The starting design was a nanobody set against a DUF6878 domain-containing protein from Sphingomonadaceae. Nothing was tested at the bench, so all structures and effects on binding were computed predictions.

Target: MSDTATAAPPAAGSAFDACKQAFFPILAAHGIARVTIGYNGEGDEGQVNDVAAFDDAGDQVDLPAVDCERHQLGFDGTIASDVTDLASALDSFATEALCALYMGWEDNAGSCGELEILTAPRTVTLTHNWRIETFDTTVSEL

Starting nanobody: DVQLQASGGGSVQAGGSLRLSCVASQNIDYFYTYGWYRQVPGSQRERVALIFAILTNYAGSVEGRFTISRDNAKNSIYLQMNNLKPEDSAVYYCRAGGRRRYWGQGTQVTVSS

Folding the sequences together gives this model.
């Protein structure tokens, strides 16, 4: 159990699949080999970082200013869809994945992680690290 | 910006029920998550329940007793609290979030034995 990656709930998975079908062709067409979205949260505070894109050589590049379909899990379990810019679509995808898989990611000791999109293999992975509090105790005699 | 108004707190005997409400000043479709948190003086605020679309998450201490829900037509999020225990006594806060967090005013819940 602990070694198995957390799977998205079935309803959220359908929205994620629709998003991937939308953005992968666009990423491929514009030479984007890799996309990353990092996050860090603790103490009931949190930040999802801006989308970063990289070409085949590993150099960071700007995302193209193009439209992309965005698909989100609706309140009734249906998929809500619209069109927005690619950067916003990717940001929404990452934020929804984080919320669906790891609700409460920023509470207490919190967590950090990264969503990675690889265009050629058409893979999306979310590496999530929960923080564990430990103590490094030092004792001094006066 | 976004205003959240929590209400429905009060005093109740152990085993009783309360329903908390949180009304948003904007359409609640604009945010990814809503939640209820509680705080006892001198302690850290603790997560009670979260809702994201139809997905829910509960603290273990309240699972099976509390139910979070939403009513988009009323821009409202609810917490139905059943089989209340004295350890549920706290100030309850609602929250809306995604990339940013917005907190409501607290509402006091007091459960007497």
């Amino acid at each position: 159990m602990s070694d198995t990656a957390t799977a998205a709930p079935p309803a959220a998975g359908s929205a994620f699949d629709a998003c991937k079908q939308a953005f992968f062709p666009i990423l491929a067409a514009h030479g984007i080999a890799r996309v990353t979205i990092g996050y860090n949260g603790e103490g009931d505070e949190g930040q999802v970082n801006d989308v970063a894109a990289f070409d085949d050589a590993g150099d960071q590049v700007d995302l193209p200013a193009v439209d992309c379909e965005r698909h989100q899990l609706g309140f009734d379990g249906t998929i809500a869809s619209d069109v927005t810019d690619l950067a916003s679509a990717l940001d929404s995808f990452a934020t929804e994945a984080l919320c669906a898989l790891y609700m409460g990611w920023e509470d207490n000791a919190g967590s950090c992680g990264e969503l990675e999109i690889l265009t050629a293999p058409r893979t999306v992975t979310l590496t999530h690290n929960w923080r564990i509090e430990t103590f490094d105790t030092t004792v001094s005699e006066l | 910006d976004v205003q959240l108004q929590a209400s429905g707190g009060g005093s109740v005997q152990a085993g009783g029920s309360l329903r908390l409400s949180c009304v948003a000043s904007q359409n609640i479709d604009y945010f990814y998550t809503y939640g209820w948190y509680r705080q006892v003086p001198g302690s850290q605020r603790e997560r009670v329940a979260l809702i994201f679309a139809i997905l829910t998450n509960y603290a273990g201490s309240v699972e099976g007793r509390f139910t979070i829900s939403r009513d988009n037509a009323k821009n409202s999020i609810y917490l139905q609290m059943n089989n209340l225990k004295p350890e549920d006594s706290a100030v309850y806060y609602c929250r809306a979030g995604g990339r940013r967090r917005y907190w409501g005013q607290g509402t006091q819940v007091t459960v007497s034995s």

Numbering is sequential along each chain, with no antibody scheme. The binder's CDR2 (L50, F52, A53, I54, L55) covered a largely nonpolar target patch around L73, C99, A100 and M103. Its arginines R47, R95, R99 and R101 paired with target acids, including D91, E106 and D107. Every substitution below was made in the binder, on the best design so far, called the reference.

The first design carried I54V+L55I+R101Y. I54 had touched target D76 and G77, L55 had met P9, L73 and A100, and R101 had bonded to D44's backbone and paired with E106. Predicted binding increased greatly, and this became the reference. V54 added target F75 and I55 added M103, while Y101 lay along E45 and G46 and hydrogen-bonded to E106. Binder Y37 and R45 also reached target D44. The β-branched side chains may have fitted the patch more closely, though no substitution was isolated.

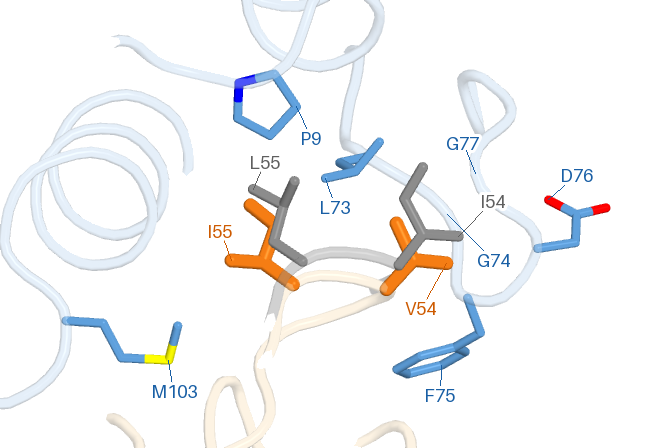
L55I+I54V near target P9, L73, F75 and M103, with old side chains gray, new ones orange and target residues blue. In every panel, a dashed line is a polar contact in that particular model; the text counts only contacts that most of the models share.

F52W+R99G+Y101K changed the ring lying on target E96, C99, A100 and M103, the arginine paired with D50 and D91, and the tyrosine bonded to E106. The reference was predicted to remain much the better binder. The variant had no reliable placement, leaving its contacts unknown. Tryptophan may have crowded the helix while glycine gave up the salt bridges.

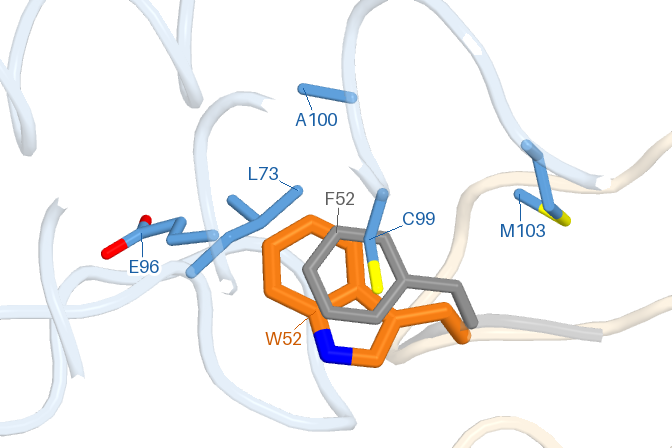
F52W near target E96, C99, A100 and M103.

In Y32S+A53V+Y101N, Y32 had hydrogen-bonded to target S92 and rested on T95 and E96, A53 had touched L73, and Y101 had covered E45 and G46. Modelled binding was far worse than the reference's, with no dependable pose. Replacing two broad rings with short polar side chains plausibly left too little contact surface.

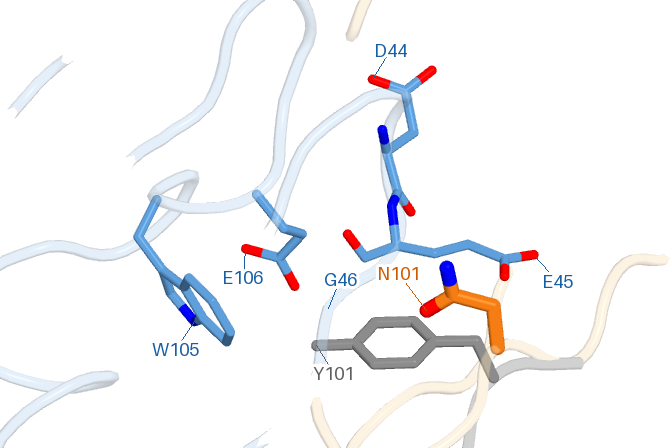
Y101N, overlaid on the reference pose, near target E45, G46 and E106.

Y32N+N57S+R95Y altered that same helix-facing Y32, N57 on target M103, and R95, which bonded to D44's backbone and paired with E106 and D107. These changes were expected to weaken binding greatly. The complex could not be modelled confidently. Losing a positive charge among target acids was one plausible cost.

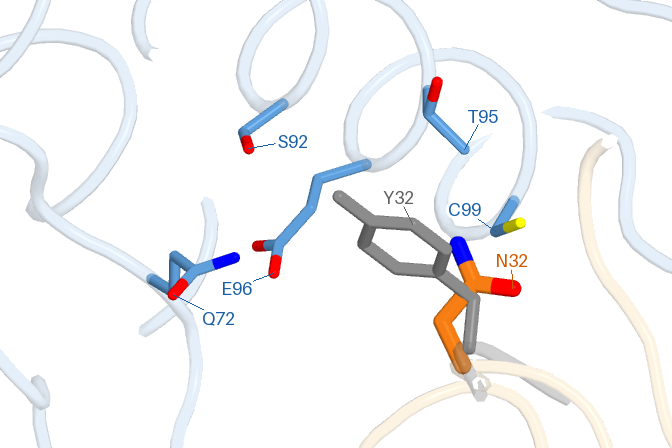
Y32N, overlaid on the reference pose, near target S92, T95 and E96.

D29N+I51V+Y101W involved D29 on target F75, I51 grazing M103, and Y101 at E106. Predicted binding fell sharply, and no pose was convincing. The first two changes were chemically mild, and tryptophan may have been a poor substitute for the tyrosine's shape and hydroxyl.

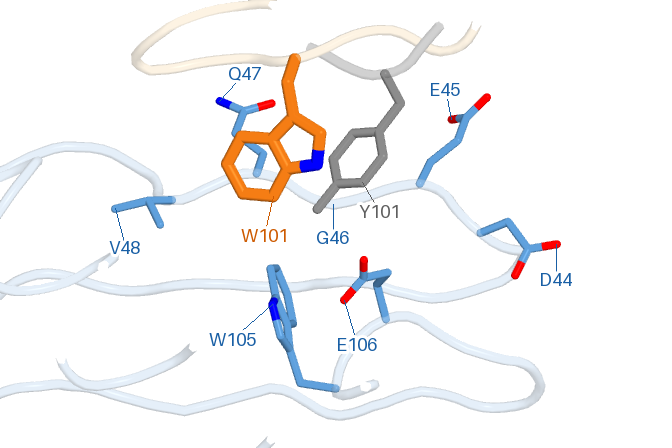
Y101W near target E45, G46, W105 and E106.

For Y34L+I55L+R99G, Y34 had no lasting contact, I55 sat among target P9, L73, A100 and M103, and R99 bonded to V48's backbone besides its salt bridges. The reference kept a wide predicted lead. The variant's placement was uncertain, perhaps because it lost both isoleucine's fit and arginine's polar contacts.

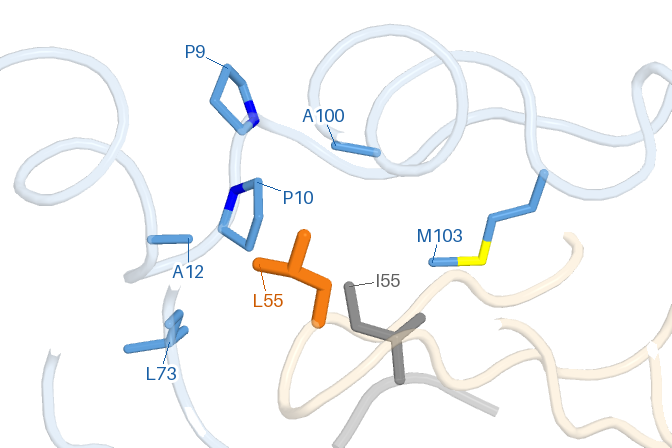
I55L near target P9, L73, A100 and M103.

I51D+I55N+R95F replaced the two isoleucines near target M103 and the arginine facing E106 and D107. Computed binding was much poorer than the reference's, without a trustworthy pose. The chemistry looked reversed, with polar groups by the nonpolar patch and a hydrophobic ring by the acids.

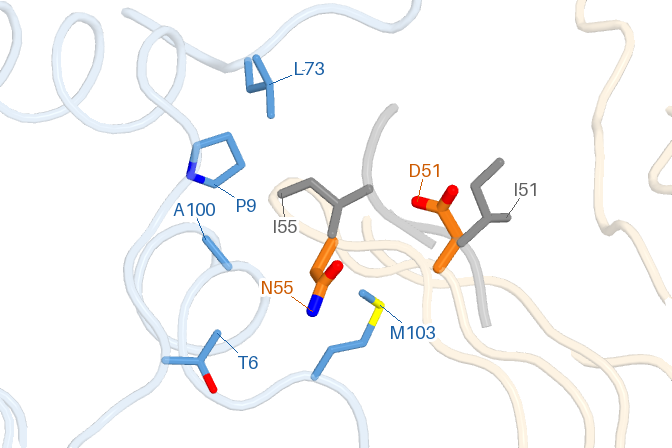
I55N+I51D, overlaid on the reference pose, near target P9, L73, A100 and M103.

F52Y+V54I+Y101R added a hydroxyl to the ring on target C99 and restored the starting residues where V54 met F75, D76 and G77 and Y101 met E106. This was expected to make binding far weaker. No secure pose emerged. The reversions may have undone the earlier gain, though F52Y could also have contributed.

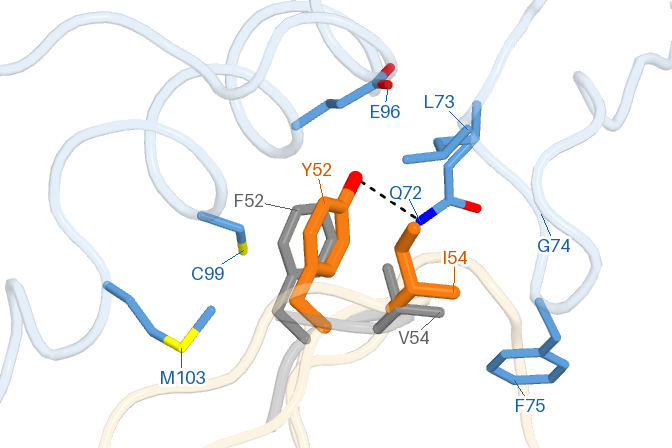
F52Y+V54I near target L73, F75, E96 and M103.

Y32K+F52Y+Y101F changed the tyrosines bonded to target S92 and E106 and the phenylalanine on the helix between them. Predicted binding dropped steeply. K32 formed a salt bridge with target E96 but lost S92, and Y52 kept its packing while bonding to E96. F101 reached W105 but lost the bond to E106. The new polar contacts, perhaps costly to strip of water, apparently did not replace the old ones.

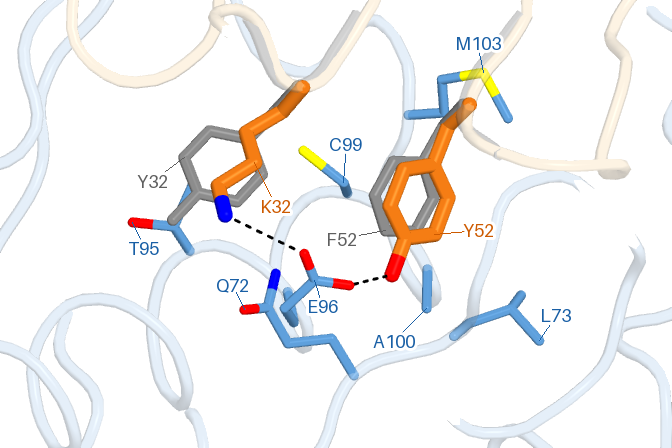
F52Y+Y32K near target T95, E96, C99 and M103.

In I28L+R99G+Y101K, I28 had no persistent contact, R99 held target V48, D50 and D91, and Y101 lay on E45, G46 and E106. The reference was again predicted to bind far better. L28 stayed out of contact, G99 made a backbone bond to target G46, and K101 paired with D44, E106 and D107. The pose shifted, and binder Y37, Q44 and R45 lost contacts with target D44, N108 and G43, respectively. Charge pairing alone seemed insufficient.

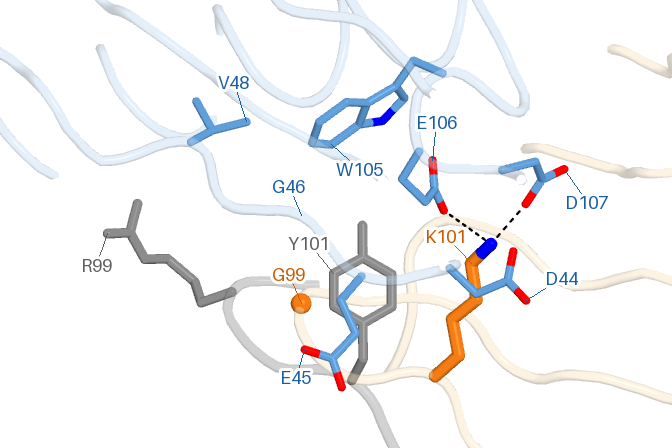
Y101K+R99G near target D44, G46, E106 and D107.

T33S+A53P+T56I affected T33 on target C99, A53 on L73, and T56 at the fringe of M103. Modelled binding was far below the reference's, and the pose was unresolved. Proline may have distorted CDR2, while serine removed a methyl group near target C99.

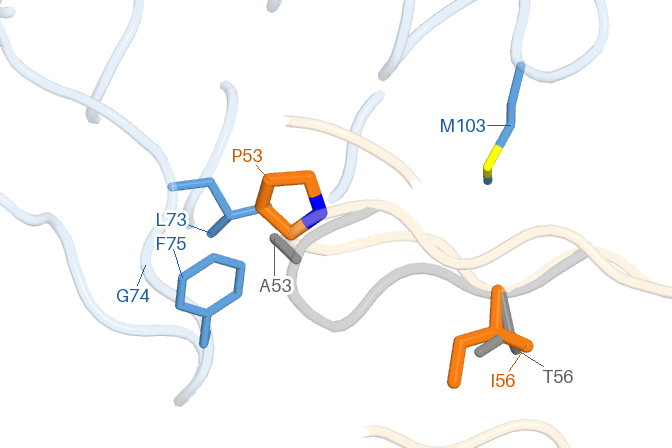
A53P+T56I, overlaid on the reference pose, near target L73, F75 and M103.

L50W+V54Y+R95Y put aromatics where L50 touched target M103, V54 touched the F75–G77 turn, and R95 paired with acids. Binding was expected to be much weaker. With no credible pose, crowding and lost charge were only possible explanations.

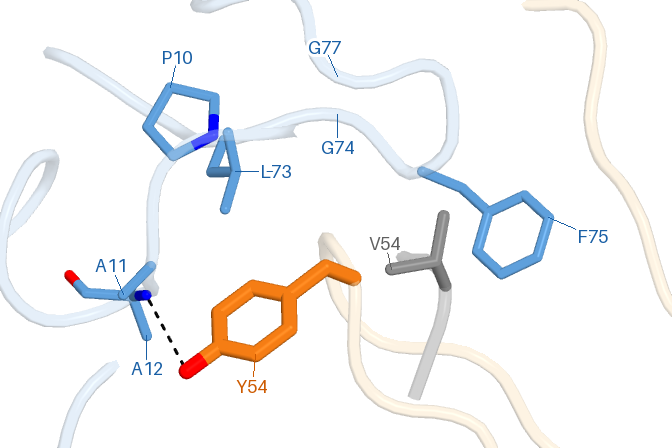
V54Y near target L73, G74, F75 and G77.

D29M+Y32W+Y101R changed the residues on target F75, on S92, T95 and E96, and on E45, G46 and E106. Predicted binding decreased heavily, with no firm placement. Removing both tyrosines may have cost hydrogen bonds that their replacements could not reproduce.

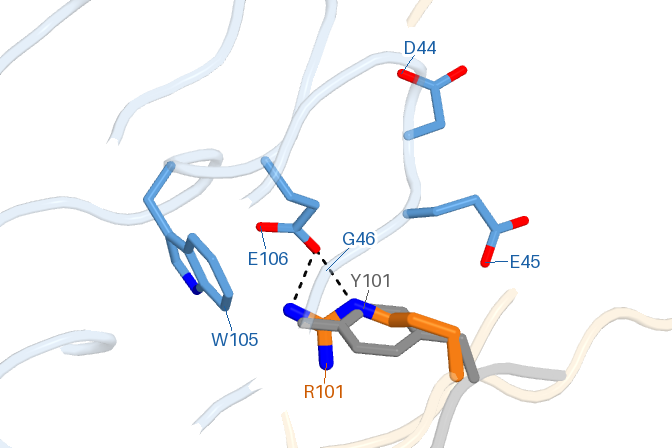
Y101R near target D44, E45, G46 and E106.

D29N+L50E+R95Y altered the contacts with target F75, M103 and the E106–D107 pair. The reference stayed far ahead in predicted binding, and the variant could not be placed reliably. Adding an acid and removing a base probably suited this acidic target poorly.

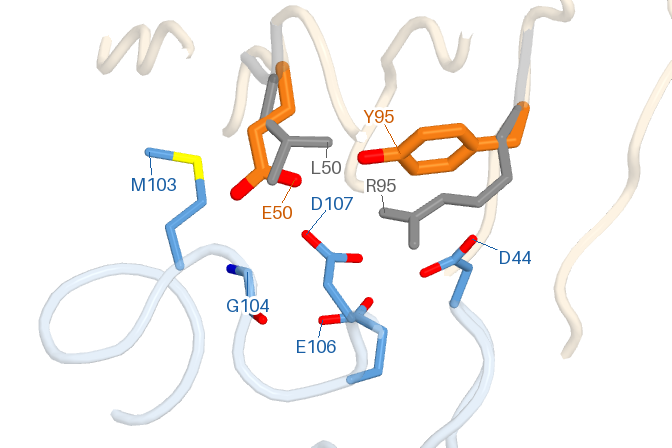
R95Y+L50E, overlaid on the reference pose, near target D44, M103, E106 and D107.

Y32F+A53I+R99Y removed the hydroxyl bonded to target S92, enlarged the alanine on L73, and replaced the arginine at D50 and D91. Computed binding was far worse than the reference's, and the pose was doubtful. Position 53 may have had little spare room, although the lost polar contacts could equally have mattered.

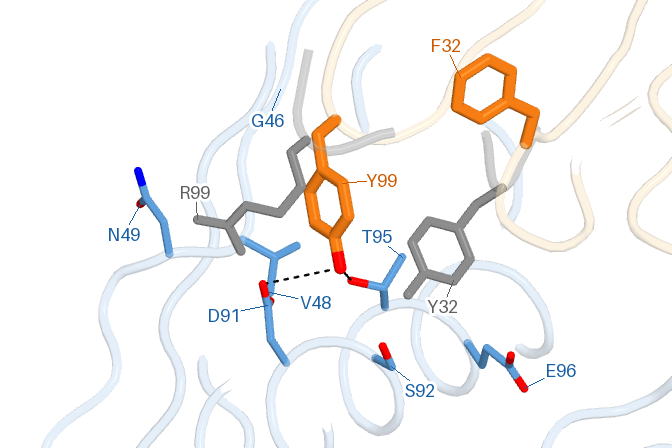
R99Y+Y32F near target V48, D91, S92 and E96.

In D29R+Y34L+G97W, D29 had touched target F75, while Y34 and G97 had no stable contacts. The substitutions were expected to tighten binding, and this became the reference. R29 still met F75 and L34 made no steady contact, but W97 packed against target V48, T95, C99 and W105. Binder Y101 gained a bond to target G46's backbone. Binder Q44 lost its bond to target N108, and binder R95 and R99 lost salt bridges to D107 and D91. Filling a nonpolar gap plausibly outweighed those losses, though W97 was never tried alone.

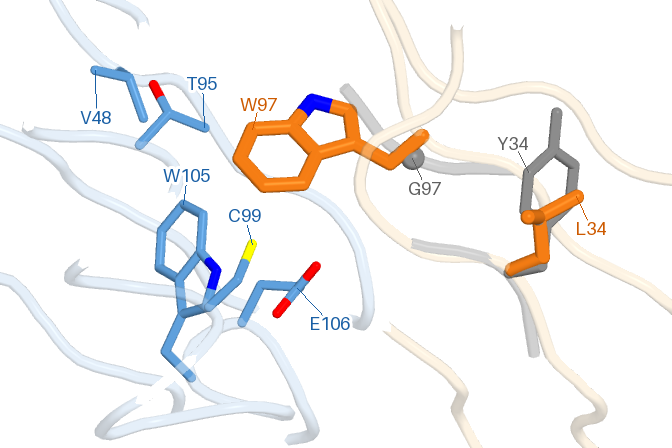
G97W+Y34L near target V48, T95, C99 and W105.

That design was the best overall, carrying D29R+Y34L+I54V+L55I+G97W+R101Y. It had a confidently modelled interface and was predicted to bind far better than the start.

Final nanobody: DVQLQASGGGSVQAGGSLRLSCVASQNIRYFYTLGWYRQVPGSQRERVALIFAVITNYAGSVEGRFTISRDNAKNSIYLQMNNLKPEDSAVYYCRAWGRRYYWGQGTQVTVSS

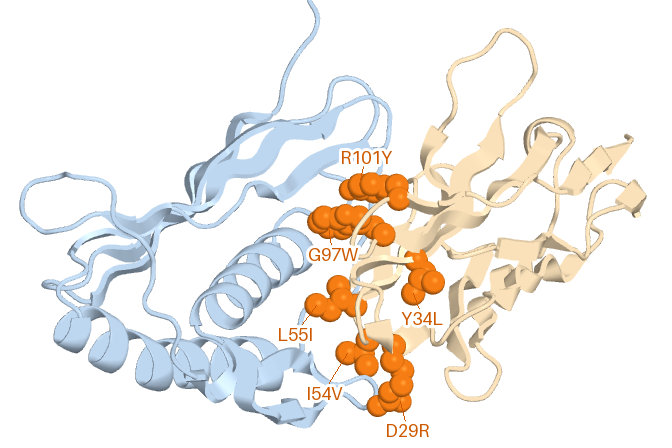
The final complex, with the target pale blue, the binder pale orange and side chains differing from the start as orange spheres.

The predictions favored compact hydrophobic coverage of the target's L73, F75, A100 and M103 patch by binder L50, F52, A53, V54 and I55, with a large aromatic at 97 against target V48, C99 and W105. They favored tyrosine at binder 32 along the helix and at 101 for packing and a hydrogen bond to target E106. Binder arginines at 45, 47 and 95 suited target D44, D107 and E106, respectively.

They disfavored designs that enlarged the CDR2 contacts or made them polar, replaced either tyrosine, or removed binder R95 or R99, even when new salt bridges formed. Since substitutions always came in threes, these preferences describe combinations more securely than single residues.